# Substitutions in a minibinder against alkyl hydroperoxide reductase

The target was alkyl hydroperoxide reductase from a Flavobacteriales bacterium.

Target sequence: MKKIYIILVLVFFFDNSHAQNKSFPLPEIELKNTSGKLINTNTFNNHNGPIIICFWATWCKPCTRELNAISELYDDWIEETNVKVIAISIDDSRNFSKVKPYADGKDWPFDIYIDYNNDLKRALNVNFIPHTFLLSDNNIIWQHSSFFDGDEEILFQEILKL

Starting binder sequence: SQEEIIEEAQALFAEMYEAIKEGEIEAFLKAHPELEDAYEEFMELFEELMNDDDDDGDDDGGEPTPEQEDNDMLVPMQHVMEKYVAKKLNQ

Computed backbone of the complex, before any changes:
């Protein structure tokens, strides 16, 4: 039986606009910044406003498309919503040194961290990238996997509902 | 139920994903002709992703790892599965 199930990690998040899906607090996990210093996710609570967390990697083209699209809109998003975007790389140790130059080459204005041991990725059940979370008051209230053109507008509309 | 539709779609699209990887997609679509449109859309999106000429510079060159190959397929697969589910929920 070799045509069998792979545990396919396709995620379907269904958001009925008239009903809340389950929300849960952001796990407290140690990350590294791009200088290799340890930073805990509990410091994200210092931002007073919505937070977007984007999981990405330097090898992920649709991740780069998403972050490029958000980067073009980010000044307007901040002005309207006070949102902060945090980009969390899942690049492994072979690529740690490439994360900052890659992001700098794209002129991304985001805070960038590295999930160097995949602890946050696993705690949030992120199975493939890009994967995007929206946080309000330290709670994850919306999420989506993959990216295609126009998805950034859907994300913005979710921020506006807050 | 909505949950049953989602679970059935996840199983069907998991089978389609494996059929593509194993070179057995023709047999799969013969058994599941209702998924032909989803497969055609998947191939269009996948080919667009693979043929992206935006030279953002250095991704690593060389052959993709198995993790990267799976990710490149899962992105469009997730998209077409979501569209399939949305259509089923509107019937």
């Amino acid at each position: 039986m070799k045509k069998i199930y792979i545990i396919l990690v396709l995620v379907f998040f269904f958001d009925n606009s008239h009903a809340q899906n389950k929300s849960f607090p952001l796990p407290e996990i140690e990350l590294k910044n791009t200088s290799g210093k340890l930073i805990n996710t509990n410091t994200f609570n210092n931002h007073n406003g919505p937070i977007i967390i984007c999981f990405w990697a330097t090898w992920c083209k649709p991740c780069t498309r998403e972050l490029n699209a958000i980067s073009e809109l980010y000044d307007d998003w901040i002005e309207e919503t006070n949102v902060k975007v945090i980009a969390i790389s899942i690049d492994d140790s072979r690529n740690f040194s490439k994360v900052k130059p890659y992001a700098d080459g794209k002129d991304w204005p985001f805070d960038i961290y590295i999930d160097y041991n995949n602890d946050l990725k696993r705690a949030l059940n992120v199975n493939f990238i890009p994967h995007t979370f929206l946080l309000s008051d330290n709670n994850i209230i919306w999420q989506h996997s993959s990216f295609f053109d126009g998805d950034e507008e859907i994300l913005f509309q979710e921020i506006l509902k807050l | 139920s909505q949950e049953e539709i989602i679970e059935e779609a996840q199983a069907l699209f998991a089978e389609m994903y494996e059929a593509i990887k194993e070179g057995e997609i023709e047999a799969f679509l013969k058994a599941h002709p209702e998924l032909e449109d989803a497969y055609e859309e998947f191939m269009e999106l996948f080919e667009e992703l693979m043929n992206d000429d935006d030279d953002d510079g250095d991704d690593d060159g060389g052959e993709p790892t198995p993790e990267q190959e799976d990710n490149d397929m899962l992105v469009p697969m997730q998209h077409v599965m979501e569209k399939y589910v949305a259509k089923k929920l509107n019937q």

All structures and effects described here were predicted by a model rather than measured, and real binding may differ.

## The fourth helix and nearby contacts

The first candidate combined Q10R and V75I. Binder Q10, in the first helix, hydrogen-bonded to the backbone of target L10, while V75, in the fourth helix, sat against target P62, F128, S146 and F148. The pair was predicted to diminish binding sharply and was dropped. In a shifted pose, R10 met target F14 and formed a salt bridge with target D15, and I75 added target P130 to the valine's contacts. The extra methyl group may have crowded a snug site, but its effect could not be separated from that of the arginine.

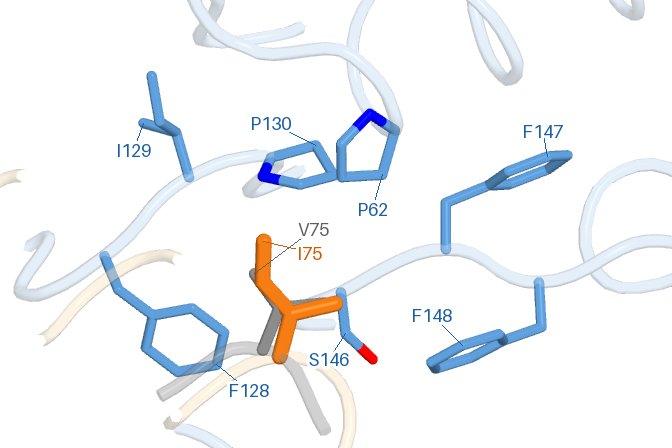
V75I beside target P62, F128, P130, S146 and F148, with the old side chain in gray, the new one in orange and target residues in blue. Each close-up shows one of several predicted models, with close polar atoms joined by dashes; the description keeps to bonds found in a majority of the models.

Q78R changed a fourth-helix glutamine that hydrogen-bonded to the backbone of target V11 and lay against target F128 and S146. It was expected to hurt, so the starting design stayed in place. The binder moved, and R78 formed a salt bridge with target D15 and a hydrogen bond to the backbone of target S145. Its contact with target F128 disappeared, as did the hydrogen bond from binder E82 to target H144. The new charge pair apparently did not repay those losses.

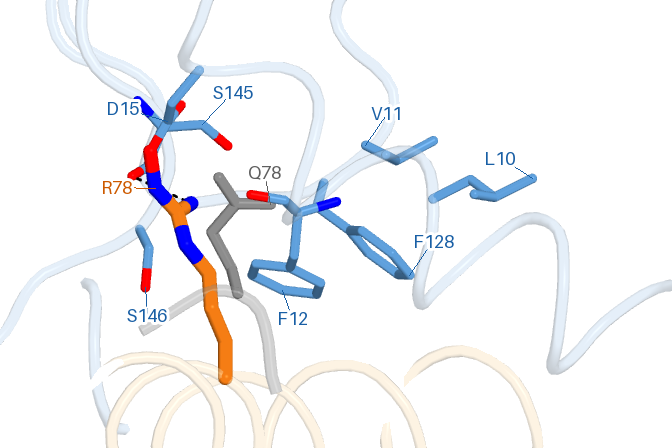
Q78R with target V11, D15, F128, S145 and S146.

The next candidate carried L45M and V75L. Binder L45, in the third helix, rested on target F148, at the same largely nonpolar patch that held V75. Together they were expected to hurt badly, and neither was kept. The model could not place the binder reliably, leaving no new contacts to interpret. Both enlargements of V75 had now accompanied large setbacks, which suggested limited room there, although neither was tested alone.

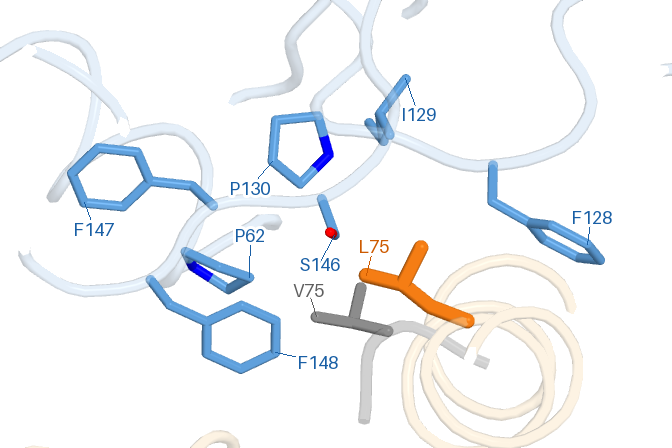
V75L among target P62, F128, S146 and F148.

N71K and L89W both altered the fourth helix. Binder N71 lay against target W59 and I129 and hydrogen-bonded to the backbone of the latter, whereas L89 had no consistent target partner. The prediction was for greatly diminished binding, and the pair was set aside. No dependable bound arrangement emerged. A long, charged lysine would probably struggle to reproduce the short amide's backbone bond, but the bulky tryptophan could also have contributed.

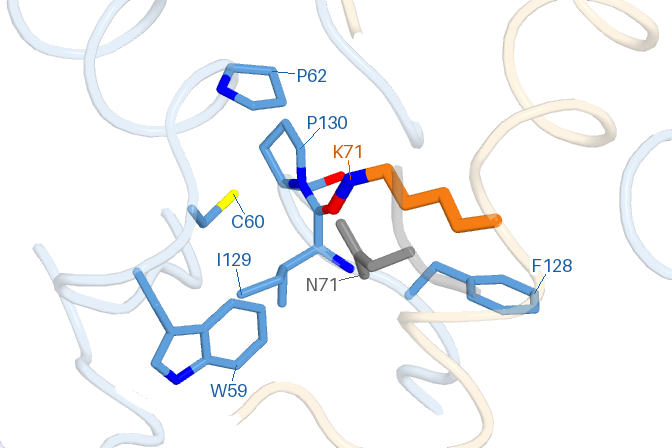
N71K near target W59, F128, I129 and P130.

D52S replaced a binder loop aspartate that formed a salt bridge with target R65. Predicted binding was essentially unchanged, and the aspartate stayed. The serine touched target K61, while binder Q78 gained contact with target S145 and binder V85 with target F14. Either these contacts compensated, or the salt bridge was worth little, as is common where water competes for charged groups.

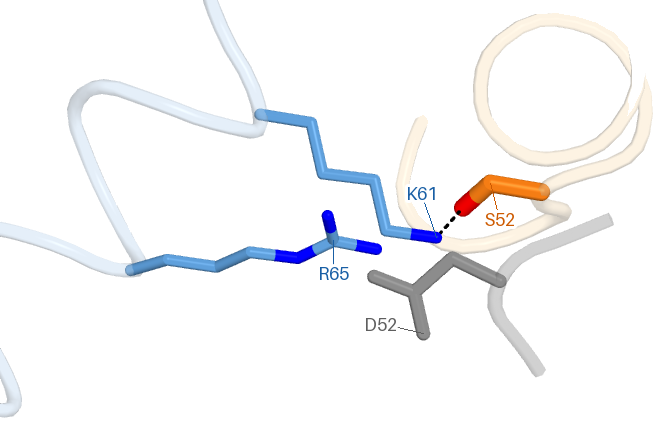
D52S alongside target K61 and R65.

Q78V and E82I made the fourth helix more hydrophobic. Binder Q78 engaged target V11, F128 and S146, and E82 touched target F12 and hydrogen-bonded to target H144. This candidate was expected to neither help nor hurt and was not adopted. With the binder repositioned, V78 lay against target V11 and F128, and I82 against target F12. The old hydrogen bonds at those positions were gone, so nonpolar packing may have roughly made up for them.

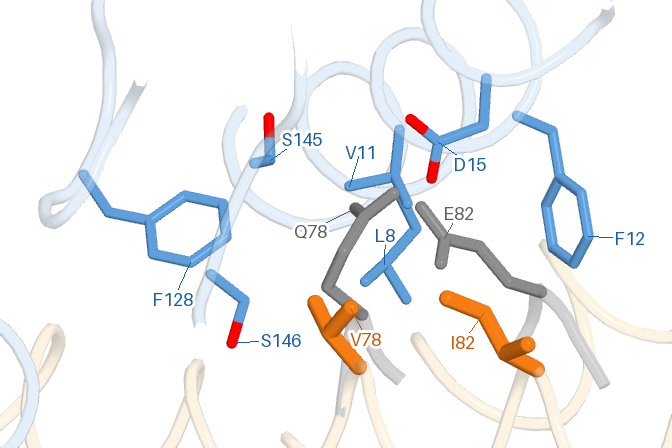
Q78V and E82I with target V11, F12, F128 and S146.

Another fourth-helix candidate joined Q68W to L89M. Binder Q68 leaned on target W59, and L89 made no lasting contact. The combination was predicted to diminish binding severely and was discarded. The binder's position became uncertain, so contacts could not explain the result. One possibility was that a second large indole ring did not fit beside target W59, though the methionine's role remained unresolved.

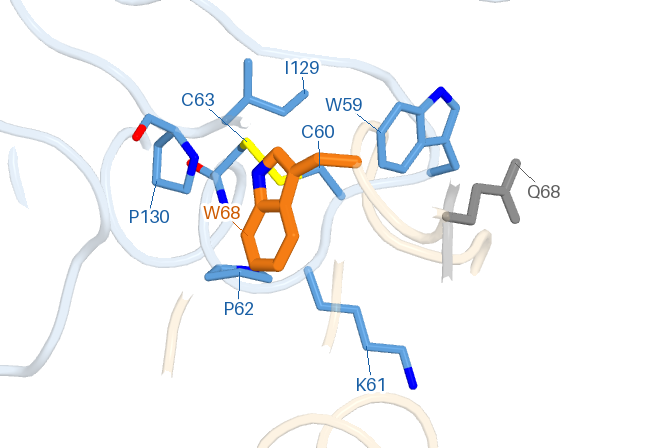
Q68W laid onto the earlier design's pose, near target W59, K61, P62 and I129.

P76A removed a proline from within the fourth helix, where it only grazed target F148. This substitution was predicted to boost binding, and the candidate became the best design so far. A76 itself had no steady partner on the target, but the pose shifted. Binder Y17 reached target L10, binder E67 met target W59, and binder Q68 hydrogen-bonded to that tryptophan's backbone. Proline lacks the backbone amide hydrogen that a regular helix uses, while alanine suits helices well. The benefit therefore probably came from a better-formed helix presenting its other side chains differently.

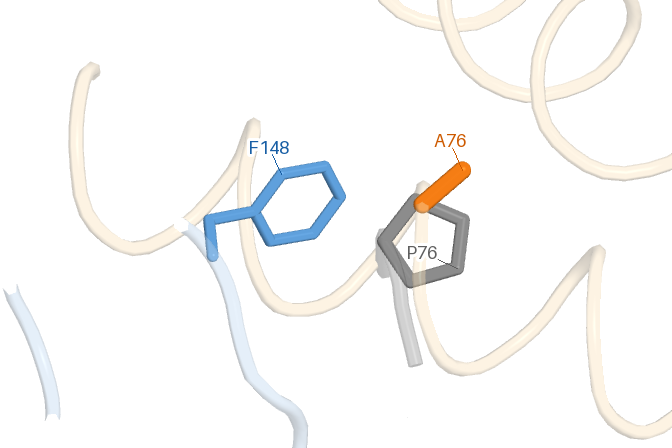
P76A next to target F148.

## Facing the target's N-terminal segment

M81K was made on the design carrying A76, in which this fourth-helix methionine rested against target F14. Little change in binding was expected, and methionine was retained. The lysine only brushed target F13, and binder I6 lost its contact with target H18. That tolerance suggested that the methionine's packing contributed little.

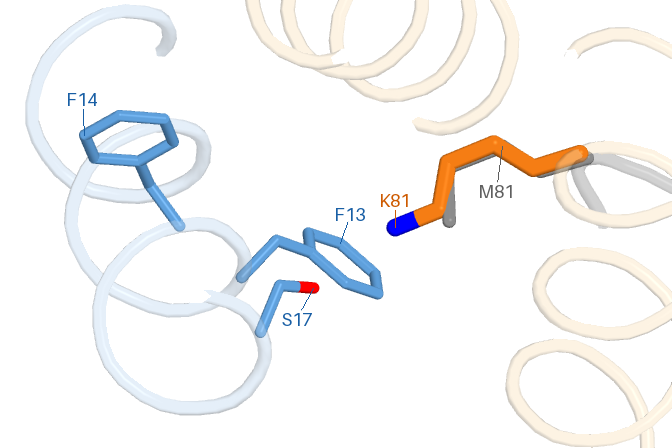
M81K with target F13, F14 and S17.

E18I was tried together with A76V. Binder E18, in the first helix, lay against target I6, while A76 had no regular contact. The pair was expected to help, and both substitutions entered the best design so far. I18 still touched target I6, and V76 lightly met target F148. Binder V75 gained a hydrogen bond from its backbone to target S146 but lost contact with target F148. The recently gained interactions of binder E67 and Q68 with target W59 also went, so they seemed dispensable. Isoleucine plausibly suited a hydrophobic neighbour better than charged glutamate had, and valine may have adjusted the seating of the fourth helix, but neither could be credited alone.

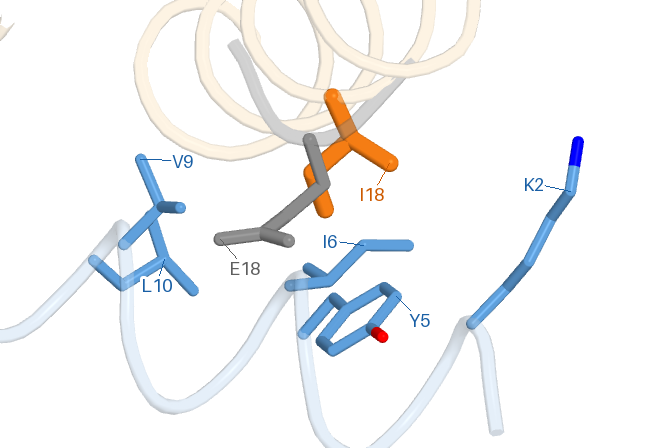
E18I beside target Y5, I6, V9 and L10.

## The acidic loop and the helix surfaces

D56G altered the acidic loop preceding the fourth helix. In the best design so far, binder D56 touched target T64, hydrogen-bonded through its backbone to target Y102 and formed a salt bridge with target K106. Binding was predicted to stay about level, and the substitution was not carried forward. Glycine kept only faint contacts, but binder G57 made a backbone-to-backbone hydrogen bond with target T58, and binder Q10 bonded to the backbone of target F14. A more flexible loop may have exchanged one set of modest interactions for another.

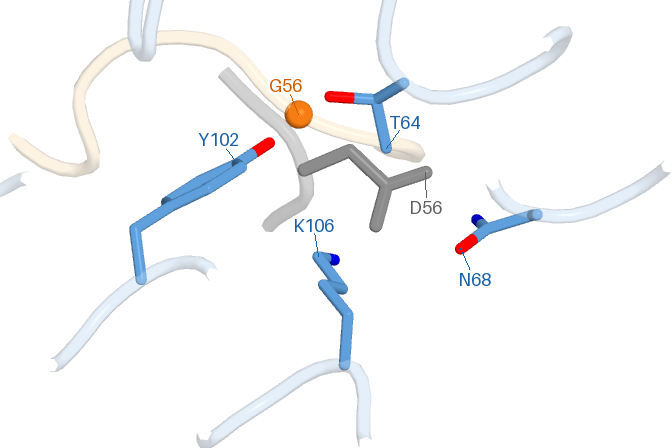
D56G near target T64, N68, Y102 and K106.

D56G was then paired with D58A, removing both the aspartate that engaged target T64, Y102 and K106 and a nearby one that skimmed target T58. The expected effect was neutral, so both aspartates remained. G56 again made only slight contacts, and this time the backbone bond to target T58 came from A58. Such a bond needs no particular side chain, which may explain why the loop could spare these charges.

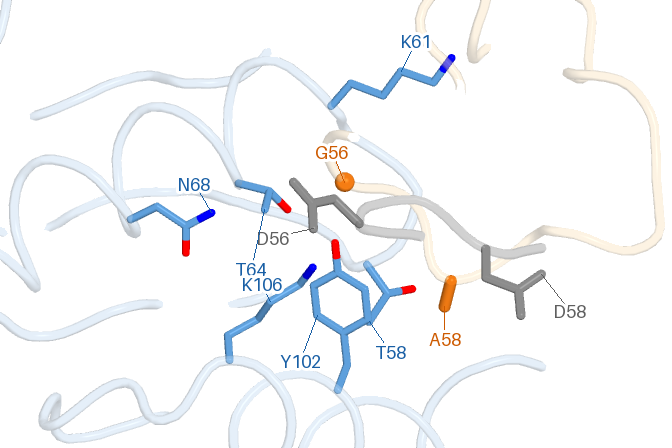
D56G and D58A with target T58, K61, T64, Y102 and K106.

A11V enlarged a first-helix alanine that had no persistent contact with the target. It was predicted to neither boost nor diminish binding and was left out. The valine just reached target I7, probably burying too little surface to matter.

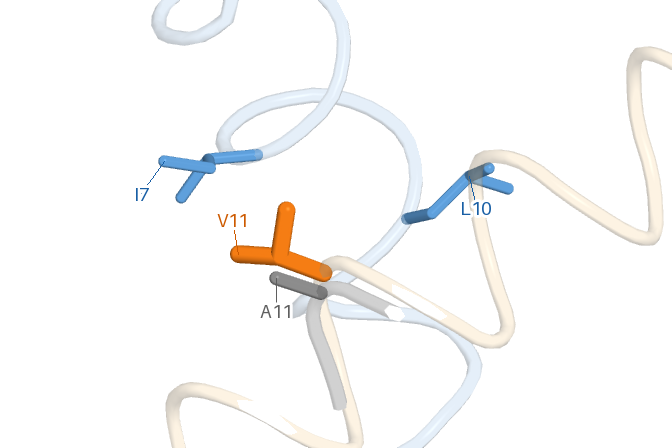
A11V alongside target I7 and L10.

M81A shortened the binder methionine that lay on target F14. The model indicated no appreciable change in binding, and the best design so far stood. Alanine still contacted target F14, binder V85 joined it there, and binder Q10 bonded to the backbone of target F13. Together with M81K, this implied that the position did not need a long hydrophobic side chain.

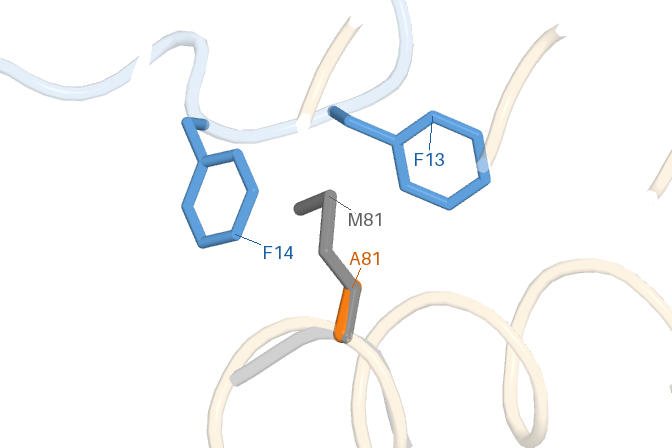
M81A next to target F13 and F14.

Another candidate combined E15Q with D56G. Binder E15, in the first helix, had no stable target partner, while D56 held its contacts with target T64, Y102 and K106. These substitutions were expected to make little difference and were not retained. Q15 did not engage the target, and G56 touched it only lightly, while binder D58 supplied the backbone bond to target T58. The loop again appeared to find an equivalent arrangement.

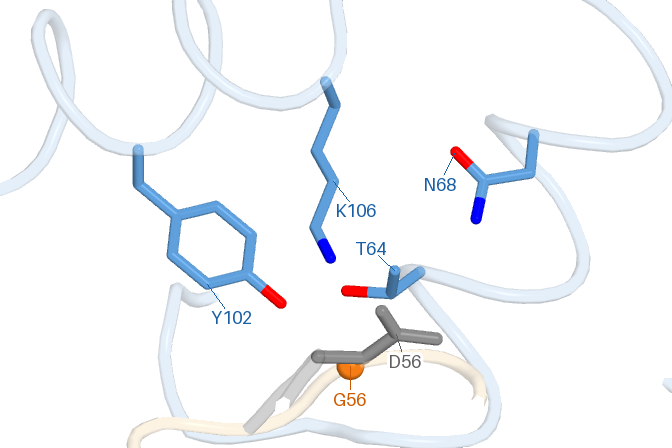
D56G with target T64, Y102 and K106.

E24T and D59G removed acidic side chains from the binder's second helix and loop, neither of which consistently touched the target. Predicted binding held steady, and the pair was not taken up. The replacements formed no lasting contacts either, consistent with both positions lying outside the working interface.

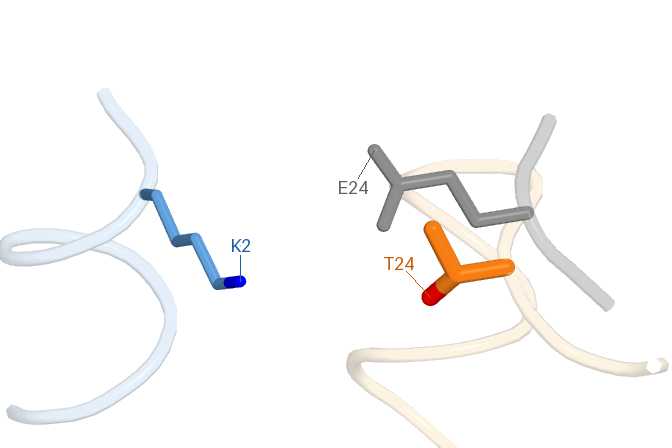
E24T shown with target K2.

## The whole interface

The best design overall carried E18I and P76V, the latter reached by way of alanine. Relative to the start, these substitutions were predicted to boost binding greatly, and the model was confident in the interface.

Final binder sequence: SQEEIIEEAQALFAEMYIAIKEGEIEAFLKAHPELEDAYEEFMELFEELMNDDDDDGDDDGGEPTPEQEDNDMLVVMQHVMEKYVAKKLNQ

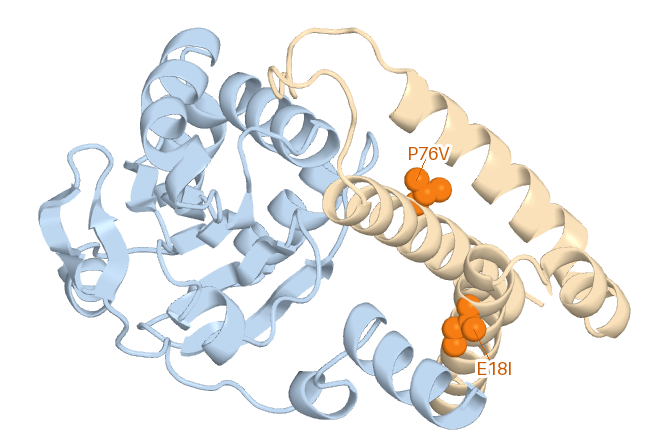
The whole final complex, with the target in pale blue, the binder in pale orange and the side chains from E18I and P76V as orange spheres.

The predictions favored an interface centred on the binder's fourth helix. There, Q68 and N71 met target W59, N71 bonded to the backbone of target I129, and L74, V75 and Q78 gathered around target F128. Binder L45 and H79 covered target F148, and binder L49 met target P62. In the first helix, A14 and I18 offered nonpolar surfaces to target L10 and I6.

The clearest preference was for removing proline at binder position 76, where alanine was expected to help on its own. Valine there and a hydrophobic residue at 18 were favored as a pair. The predictions also supported keeping a compact valine at 75 and the amides at 68 and 71, although the evidence against bulkier replacements came only from paired substitutions. Position 78 accepted glutamine, or valine alongside E82I, but arginine was disfavored. Position 81 and the tested loop aspartates were permissive. Overall, the predictions favored a regular helix with well-fitting side chains against this target's hydrophobic patches, and argued against enlarging the central contacts or trading them for new salt bridges.